Engineer: The target is a bacterial molybdopterin synthase catalytic subunit. Its sequence is: MNNFQIHTKALDERALYSEFCGICKELNYGAFLSFSGIIRAEGDISGLSFDIYEPLLKKWFNAWCEKTKDLNVKLFFAHTKGDVLVGECSYFAGIASSHRKNGLSIFAEFVEDFKQNAPIWKYDLINNERIYAKDRSFKLPNAGILGISNRNCK

The starting design is a 67-residue minibinder: SREEAVIEDIENLLEIVKEYPKDELSAEEVRQLVEMLKERAKEVLSPEEAEKMEKRLERFLKEWESR

The predicted pose of the binder on its target:
């Protein structure tokens, strides 16, 4: 079982889809939904690079699995640690569910929570150099570690 | 400032780590976090602020190891 995966190269999203969606037959589940994050061309970048603190990301994912354990769903997550070029996939989220309603009701929150709270740090790739995206971080709030720090405001 | 925001995010991450039981997050995993954050600090903070953060991170690691 491999519903949480960290890869060192761009994701093969077709292979991930096939592996994760195949679980529906084992669980007798009737729905599968996925989201792929594809690196867009912006400015002069050739791609992005990602640092991940894997133990905390794993705990984030496990908390989601525990939160949803009685809702007849199964969550899947994959991300690249390292370099991903423009046009390649860095992020894959999946949900298998018994019926469409319980999968659809959860999935958007799962994806948005990742984008806000995951311990992932971004760099631009420019001319084969990894450059911290300080100014672009303000353009993409909650990227990387920042998403953890403000989540627990009362 | 940008430096203040980065420093605050590091401190908040350290607070999150402090709340994990020692049997769920090992000393070696915490050491790897500390080394990653030292490298991050050198990349994004001024040399003066990076040196302060490195001392802060070493203190955190010592406190963690003594728990």
């Amino acid at each position: 079982m491999n519903n949480f995966q960290i890869h060192t190269k761009a994701l093969d999203e077709r292979a991930l889809y096939s592996e994760f969606c195949g679980i529906c037959k084992e669980l007798n589940y009737g729905a599968f939904l996925s989201f792929s994050g594809i690196i867009r061309a912006e400015g002069d970048i050739s791609g992005l690079s990602f640092d991940i603190y894997e133990p905390l990301l794993k705990k984030w994912f496990n908390a989601w699995c525990e939160k949803t354990k009685d809702l007849n769903v199964k969550l899947f997550f994959a991300h690249t640690k390292g370099d991903v070029l423009v046009g390649e996939c860095s992020y894959f989220a999946g949900i298998a569910s018994s019926h469409r309603k319980n999968g659809l009701s959860i999935f958007a929150e799962f994806v948005e929570d990742f984008k806000q709270n995951a311990p992932i740090w971004k760099y631009d790739l420019i001319n084969n150099e990894r450059i911290y995206a300080k100014d672009r971080s303000f353009k993409l709030p909650n990227a990387g570690i920042l998403g953890i720090s403000n989540r627990n405001c009362k | 400032s940008r430096e203040e925001a980065v420093i605050e995010d590091i401190e908040n991450l350290l607070e999150i780590v402090k709340e994990y039981p020692k049997d769920e997050l090992s000393a070696e995993e915490v050491r790897q976090l500390v080394e990653m954050l030292k490298e991050r600090a050198k990349e994004v903070l001024s040399p003066e602020e990076a040196e302060k953060m490195e001392k802060r991170l070493e203190r955190f690691l010592k406190e963690w190891e003594s728990r």

What does the site look like?

Analyst: It spans strands bearing the target's Asp51, Trp121, Arg130 and Tyr132, a helix with Pro55, Leu56 and Lys59, and loops including Tyr53 and Leu140. All structures and outcomes here are computed estimates, not measurements. Each variant is built on the best design so far, the reference, and its substitutions carry forward only if it does better.

Engineer: Is E24P likely to hurt the interaction?

Analyst: No, predicted binding stays about the same. Proline may stiffen this binder loop, but neither the start nor the variant has a reliable placement on the target.

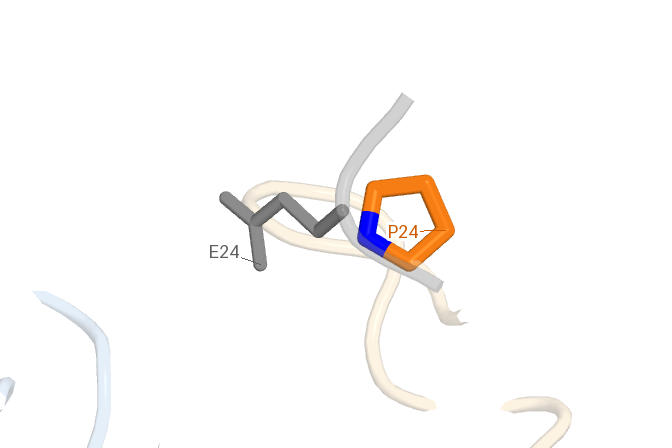
E24P is overlaid with the old side chain in gray and the new in orange; target residues, blue elsewhere, are too distant to appear. Dashes in these pictures mark polar contacts in a single prediction; the text follows the consensus of the predictions, so the two can differ.

Engineer: Where does L33H stand against the reference?

Analyst: Behind it in predicted binding. A polar ring replaces a hydrophobic side chain in the binder's second helix. With both placements uncertain, no contact explains the loss.

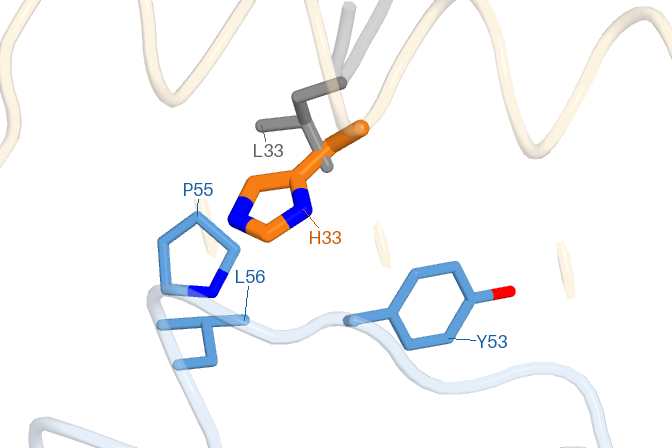
L33H is shown with target Tyr53, Pro55 and Leu56.

Engineer: Sort L33D: stronger binder, weaker binder or no change?

Analyst: Weaker, by prediction. The placement is still unresolved, but setbacks with both histidine and aspartate suggest that this position prefers a nonpolar side chain.

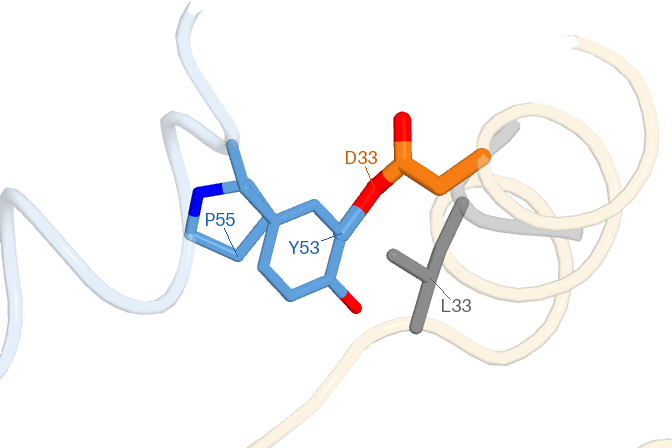
L33D is shown with target Tyr53 and Pro55.

Engineer: Would N12A bind less well than the reference?

Analyst: No, it is expected to bind about as well. The binder's first helix loses an amide, and there is no dependable interface to interpret before or after.

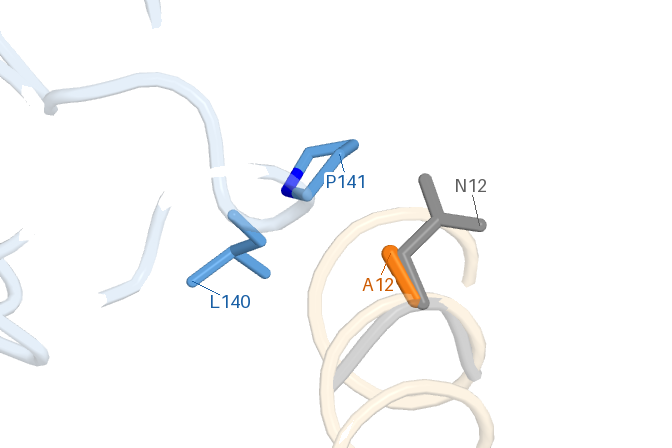
N12A is overlaid near target Leu140 and Pro141.

Engineer: Is E29Q+Q32I likely to hurt?

Analyst: Yes, predicted binding falls. The binder's second helix loses a negative charge and gains a branched hydrophobic residue. The docking remains uncertain, and neither substitution can be singled out.

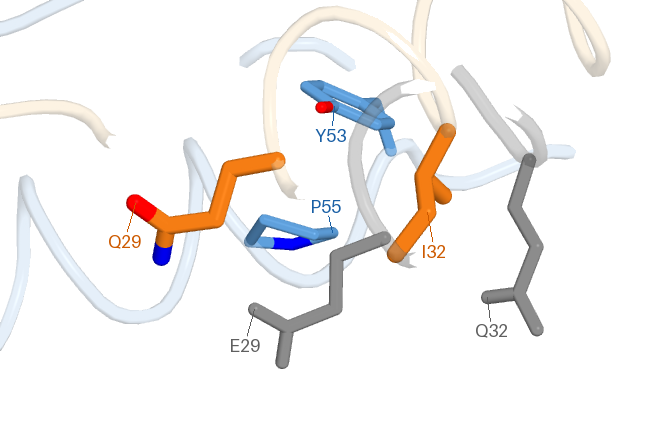
E29Q+Q32I is shown with target Tyr53 and Pro55.

Engineer: Where does R2N stand?

Analyst: Level with the reference in the predictions. Removing a positive charge at the start of the first helix leaves the binder without a settled position.

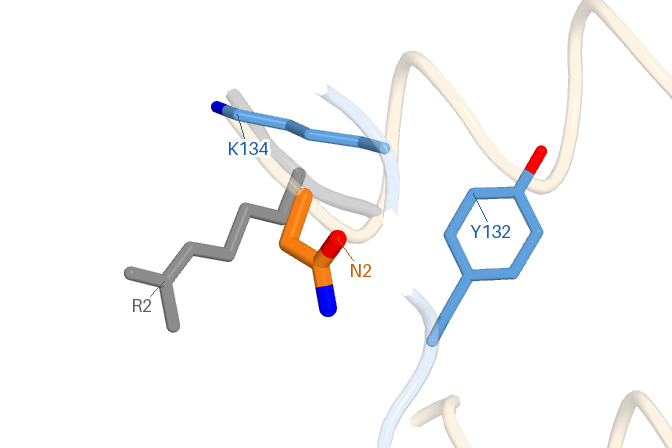
R2N is overlaid near target Tyr132 and Lys134.

Engineer: Is V6F stronger, weaker or unchanged?

Analyst: Stronger in predicted binding, so it becomes the reference. The binder now has a credible placement, with Phe6 of its first helix against target Tyr132. The larger aromatic side chain plausibly reaches a surface that valine cannot cover.

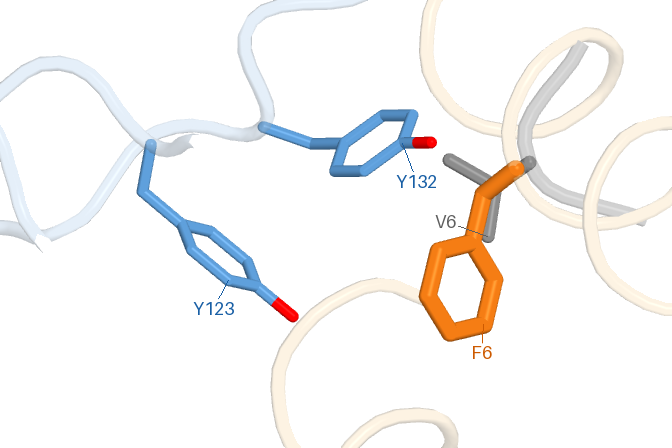
V6F is overlaid near target Tyr123 and Tyr132.

Engineer: Would I16W+Y20F bind less well?

Analyst: Yes, less well as modelled. In the binder's first helix, Ile16 rests on target Leu140 and Leu146, whereas tryptophan meets Leu56, Asn117 and Pro119 instead. In the following binder loop, Phe20 keeps the tyrosine's contacts with target Leu56 and Lys59 but loses Ile145. The extra bulk, the missing hydroxyl or both could be responsible.

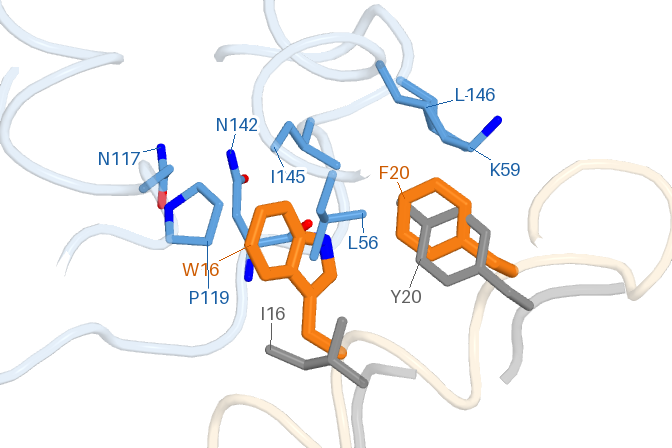
I16W+Y20F is shown with target residues including Leu56, Lys59, Asn117, Pro119 and Ile145.

Engineer: Is L25N likely to hurt?

Analyst: Yes, the predicted loss is large. Leu25, in the binder's loop, lies against target Leu56 and Lys59, and with asparagine the binder no longer docks reliably. A polar amide is probably a poor partner for leucine and the hydrocarbon stem of lysine.

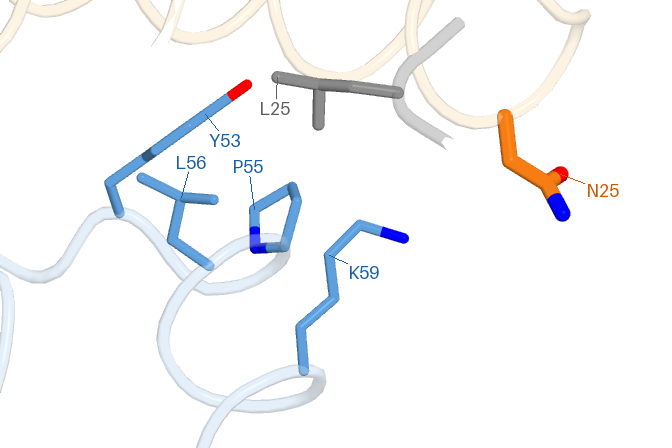
L25N is laid onto the earlier pose beside target Tyr53, Pro55, Leu56 and Lys59.

Engineer: Where does M36L+L37W stand?

Analyst: Ahead in predicted binding, and both substitutions join the reference. Beforehand, Met36 in the binder's second helix leans on target Trp121, which binder Leu37 only grazes. Afterwards Trp37 takes over that packing, Leu36 brushes target Asp51, and binder Ile16 gains target Ala143. Broad contact between the tryptophans may help, though the credit belongs to the pair of substitutions.

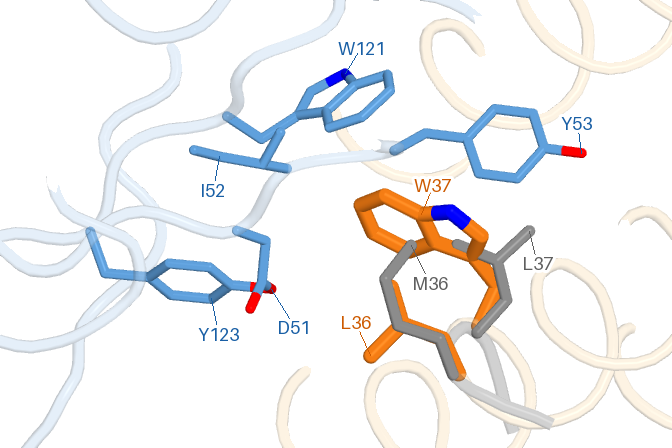
M36L+L37W is shown with target Asp51, Ile52, Tyr53, Trp121 and Tyr123.

Engineer: Sort N12A+E63A: stronger, weaker or no change?

Analyst: Weaker, as computed. Binder position 12 skims target Leu140 either way, and position 63, in the third helix, has no lasting target contact. The contacts do not explain the drop.

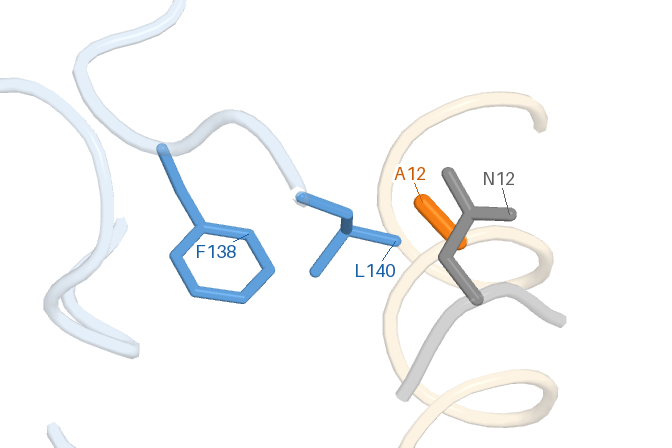
N12A is shown with target Phe138 and Leu140.

Engineer: Would R40M bind less well?

Analyst: Yes, far less well by prediction. Arg40, in the binder's second helix, packs against target Asp51 and forms a salt bridge with it, despite the nearby positive charge of target Arg130. With methionine the placement becomes uncertain, suggesting that the bridge is worth more than any relief from repulsion.

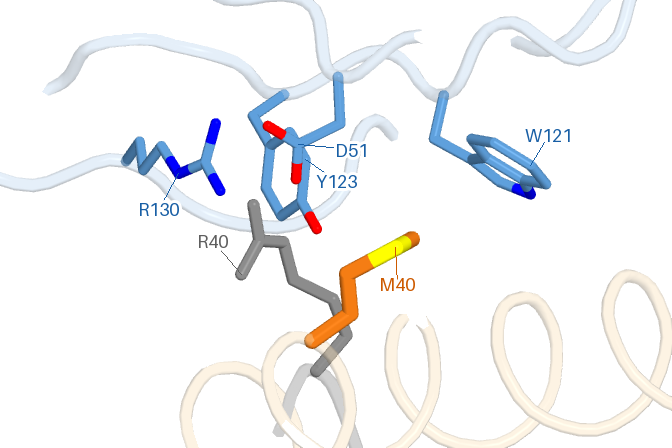
R40M is shown with target Asp51, Trp121, Tyr123 and Arg130.

Engineer: Is L13I likely to hurt?

Analyst: No, it is predicted to help greatly, and it becomes the reference. Both side chains reach target Trp121 from the binder's first helix. The gains appear elsewhere: binder Leu36 settles against target Asp51, and binder Arg40 against target Tyr123. Isoleucine branches closer to the backbone, which may let the two helices sit better on the target.

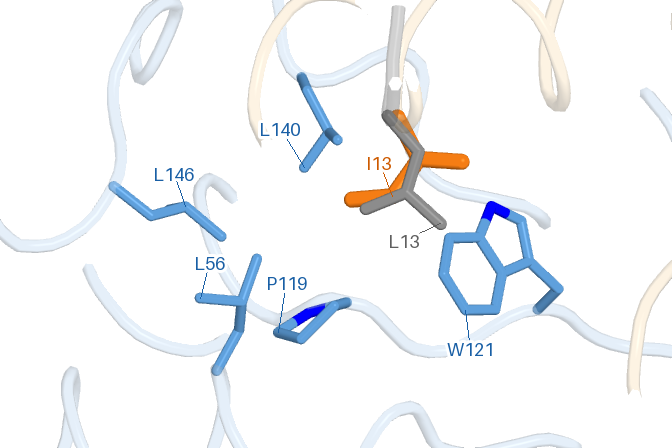
L13I is shown with target Leu56, Pro119, Trp121, Leu140 and Leu146.

Engineer: Where does Y20R+E29L stand?

Analyst: Far behind in predicted binding. Binder Tyr20 lies on target Leu56 and Lys59 and hydrogen-bonds to the backbone of Leu146. Binder Glu29 touches target Pro55 and makes a backbone hydrogen bond with Tyr53. The variant has no trustworthy placement. Arginine might repel Lys59, and leucine might unsettle the polar contact, but their effects cannot be separated.

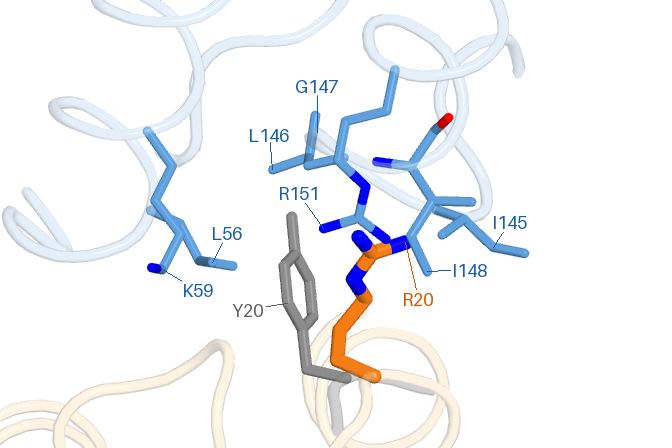
Y20R is laid onto the earlier pose near target residues including Leu56, Lys59, Ile145 and Leu146.

Engineer: Is R40M+K42R stronger, weaker or unchanged?

Analyst: Weaker in the predictions. Met40 touches target Asp51 and Trp121 but cannot form the salt bridge, while position 42, on the same binder helix, has no steady target partner either way. Binder Asn12, Leu36 and Glu43 gain packing with target Leu140, Tyr53 and Arg130 respectively, and binder Leu25 loses target Leu56. The new contacts apparently fall short of compensating.

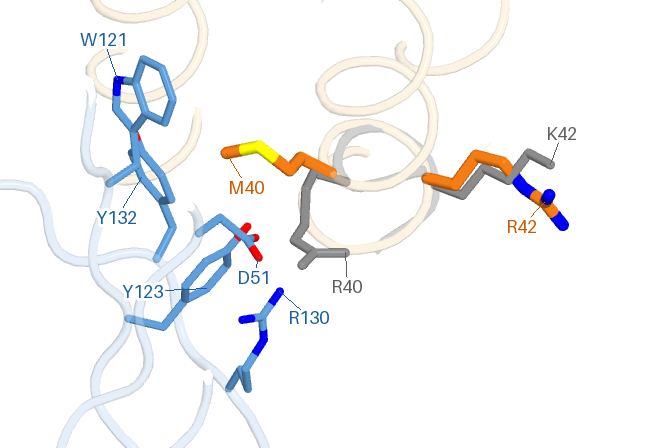
R40M+K42R is shown with target Asp51, Trp121, Tyr123, Arg130 and Tyr132.

Engineer: Would I13Q+E19Q bind less well?

Analyst: Yes, it is expected to bind far less well. Gln13 still meets target Trp121, but brings a polar amide to a hydrophobic contact. Further along the binder's first helix, position 19 trades packing on target Ile145 for a glancing touch of Leu146. Binder Arg2 gains a hydrogen bond to the backbone of target Tyr132. Burying Gln13 is a plausible cost, though the pair does not isolate it.

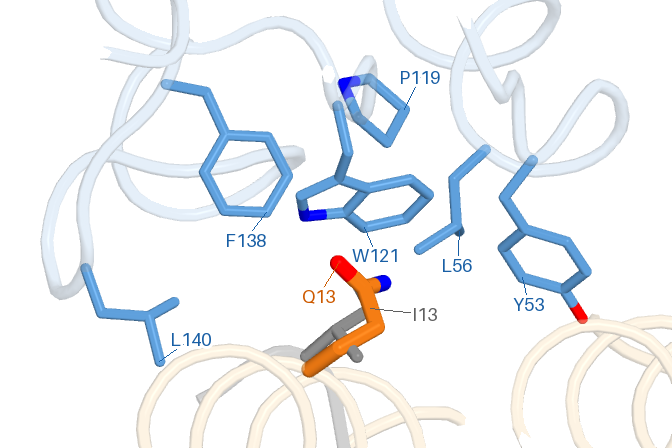
I13Q is shown with target residues including Tyr53, Leu56, Pro119 and Trp121.

Engineer: Is E19G likely to hurt?

Analyst: No, predicted binding is about the same, so the reference keeps Glu19. Glycine gives up the contact with target Ile145, which seems dispensable. That points toward I13Q as the larger problem in the previous variant, without proving it.

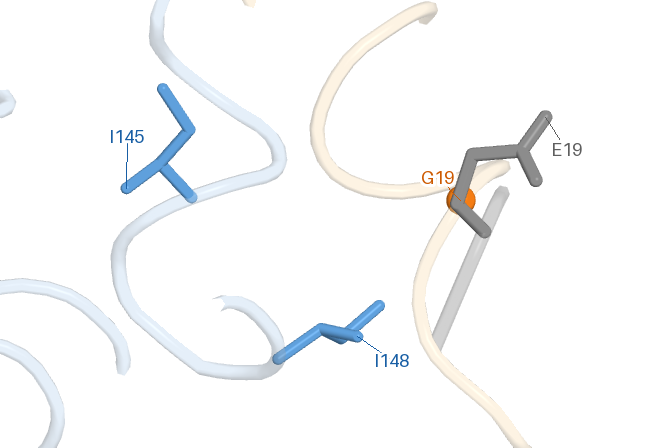
E19G is shown with target Ile145 and Ile148.

Engineer: Where does N12A alone stand against the current reference?

Analyst: Behind it, as modelled. Binder Asn12 has no persistent target contact, whereas alanine meets target Pro141, and binder Arg40 loses target Tyr123. A small shift of the binder may be responsible. A substitution that is neutral in the starting design can thus carry a cost once there is a defined interface.

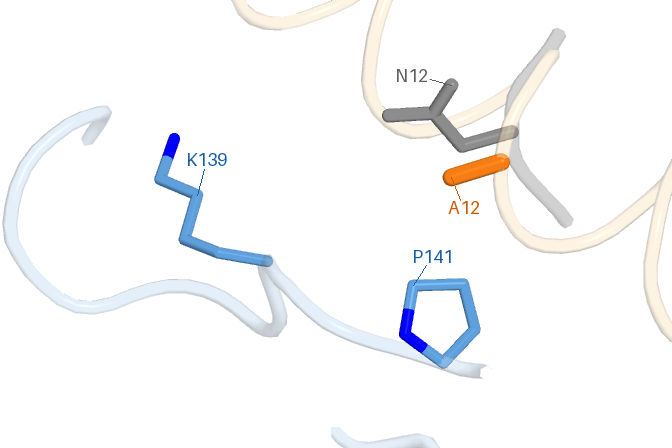
N12A is shown with target Lys139 and Pro141.

Engineer: Sort R40M alone on this reference: stronger, weaker or no change?

Analyst: Much weaker, by prediction. Methionine lies against target Asp51 and Trp121, giving up arginine's salt bridge and its packing with Tyr123 and Arg130. Binder Glu29 gains a salt bridge to target Lys59, and binder Leu36 reaches target Tyr53, yet the missing charge pair at Asp51 probably dominates. The loss is milder with K42R present, for no clear reason at position 42 itself.

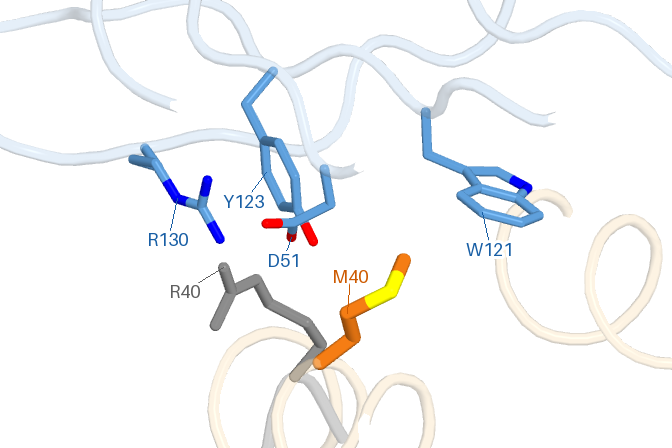
R40M is shown with target Asp51, Trp121, Tyr123 and Arg130.

Engineer: Which design is best overall?

Analyst: The one carrying V6F+L13I+M36L+L37W, with far better predicted binding than the start and a confidently modelled interface: SREEAFIEDIENILEIVKEYPKDELSAEEVRQLVELWKERAKEVLSPEEAEKMEKRLERFLKEWESR

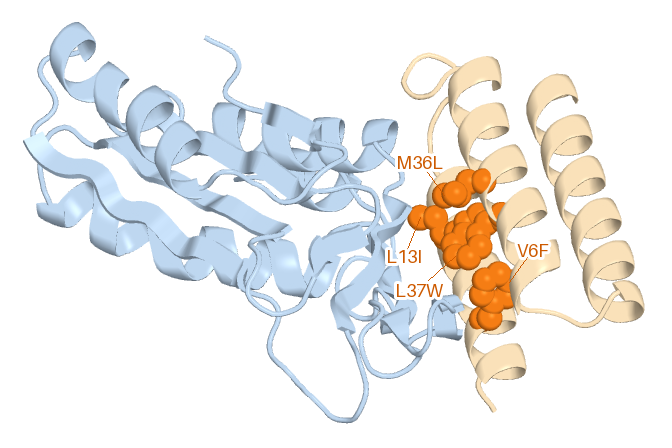
The final complex shows the target in pale blue and the binder in pale orange, with side chains that differ from the start as orange spheres.

Engineer: What does this target want from a binder?

Analyst: The predictions favor hydrophobic cover for its aromatic residues: an aromatic ring at binder position 6 against target Tyr132, and branched Ile13 and broad Trp37 against target Trp121. Trp37 is supported only together with binder Leu36. Binder Leu33 covers target Tyr53, while the binder's Leu25 and Tyr20 cover target Leu56 and Lys59, with the tyrosine also bonding to the target backbone.

Around that core they favor complementary charges, above all binder Arg40 against target Asp51. Binder Asp9 and Glu43 also form modelled salt bridges, with target Lys139 and Arg130 respectively, though no variant tests them. Binder position 19 appears to tolerate losing its side chain.

They argue against polar replacements at binder positions 25 and 33, and probably 13, against methionine at 40, and against alanine at 12 in the established interface. Substitutions at 16, 20 and 29 lose ground in pairs and are untested alone, so keeping isoleucine, tyrosine and glutamate there is the cautious choice.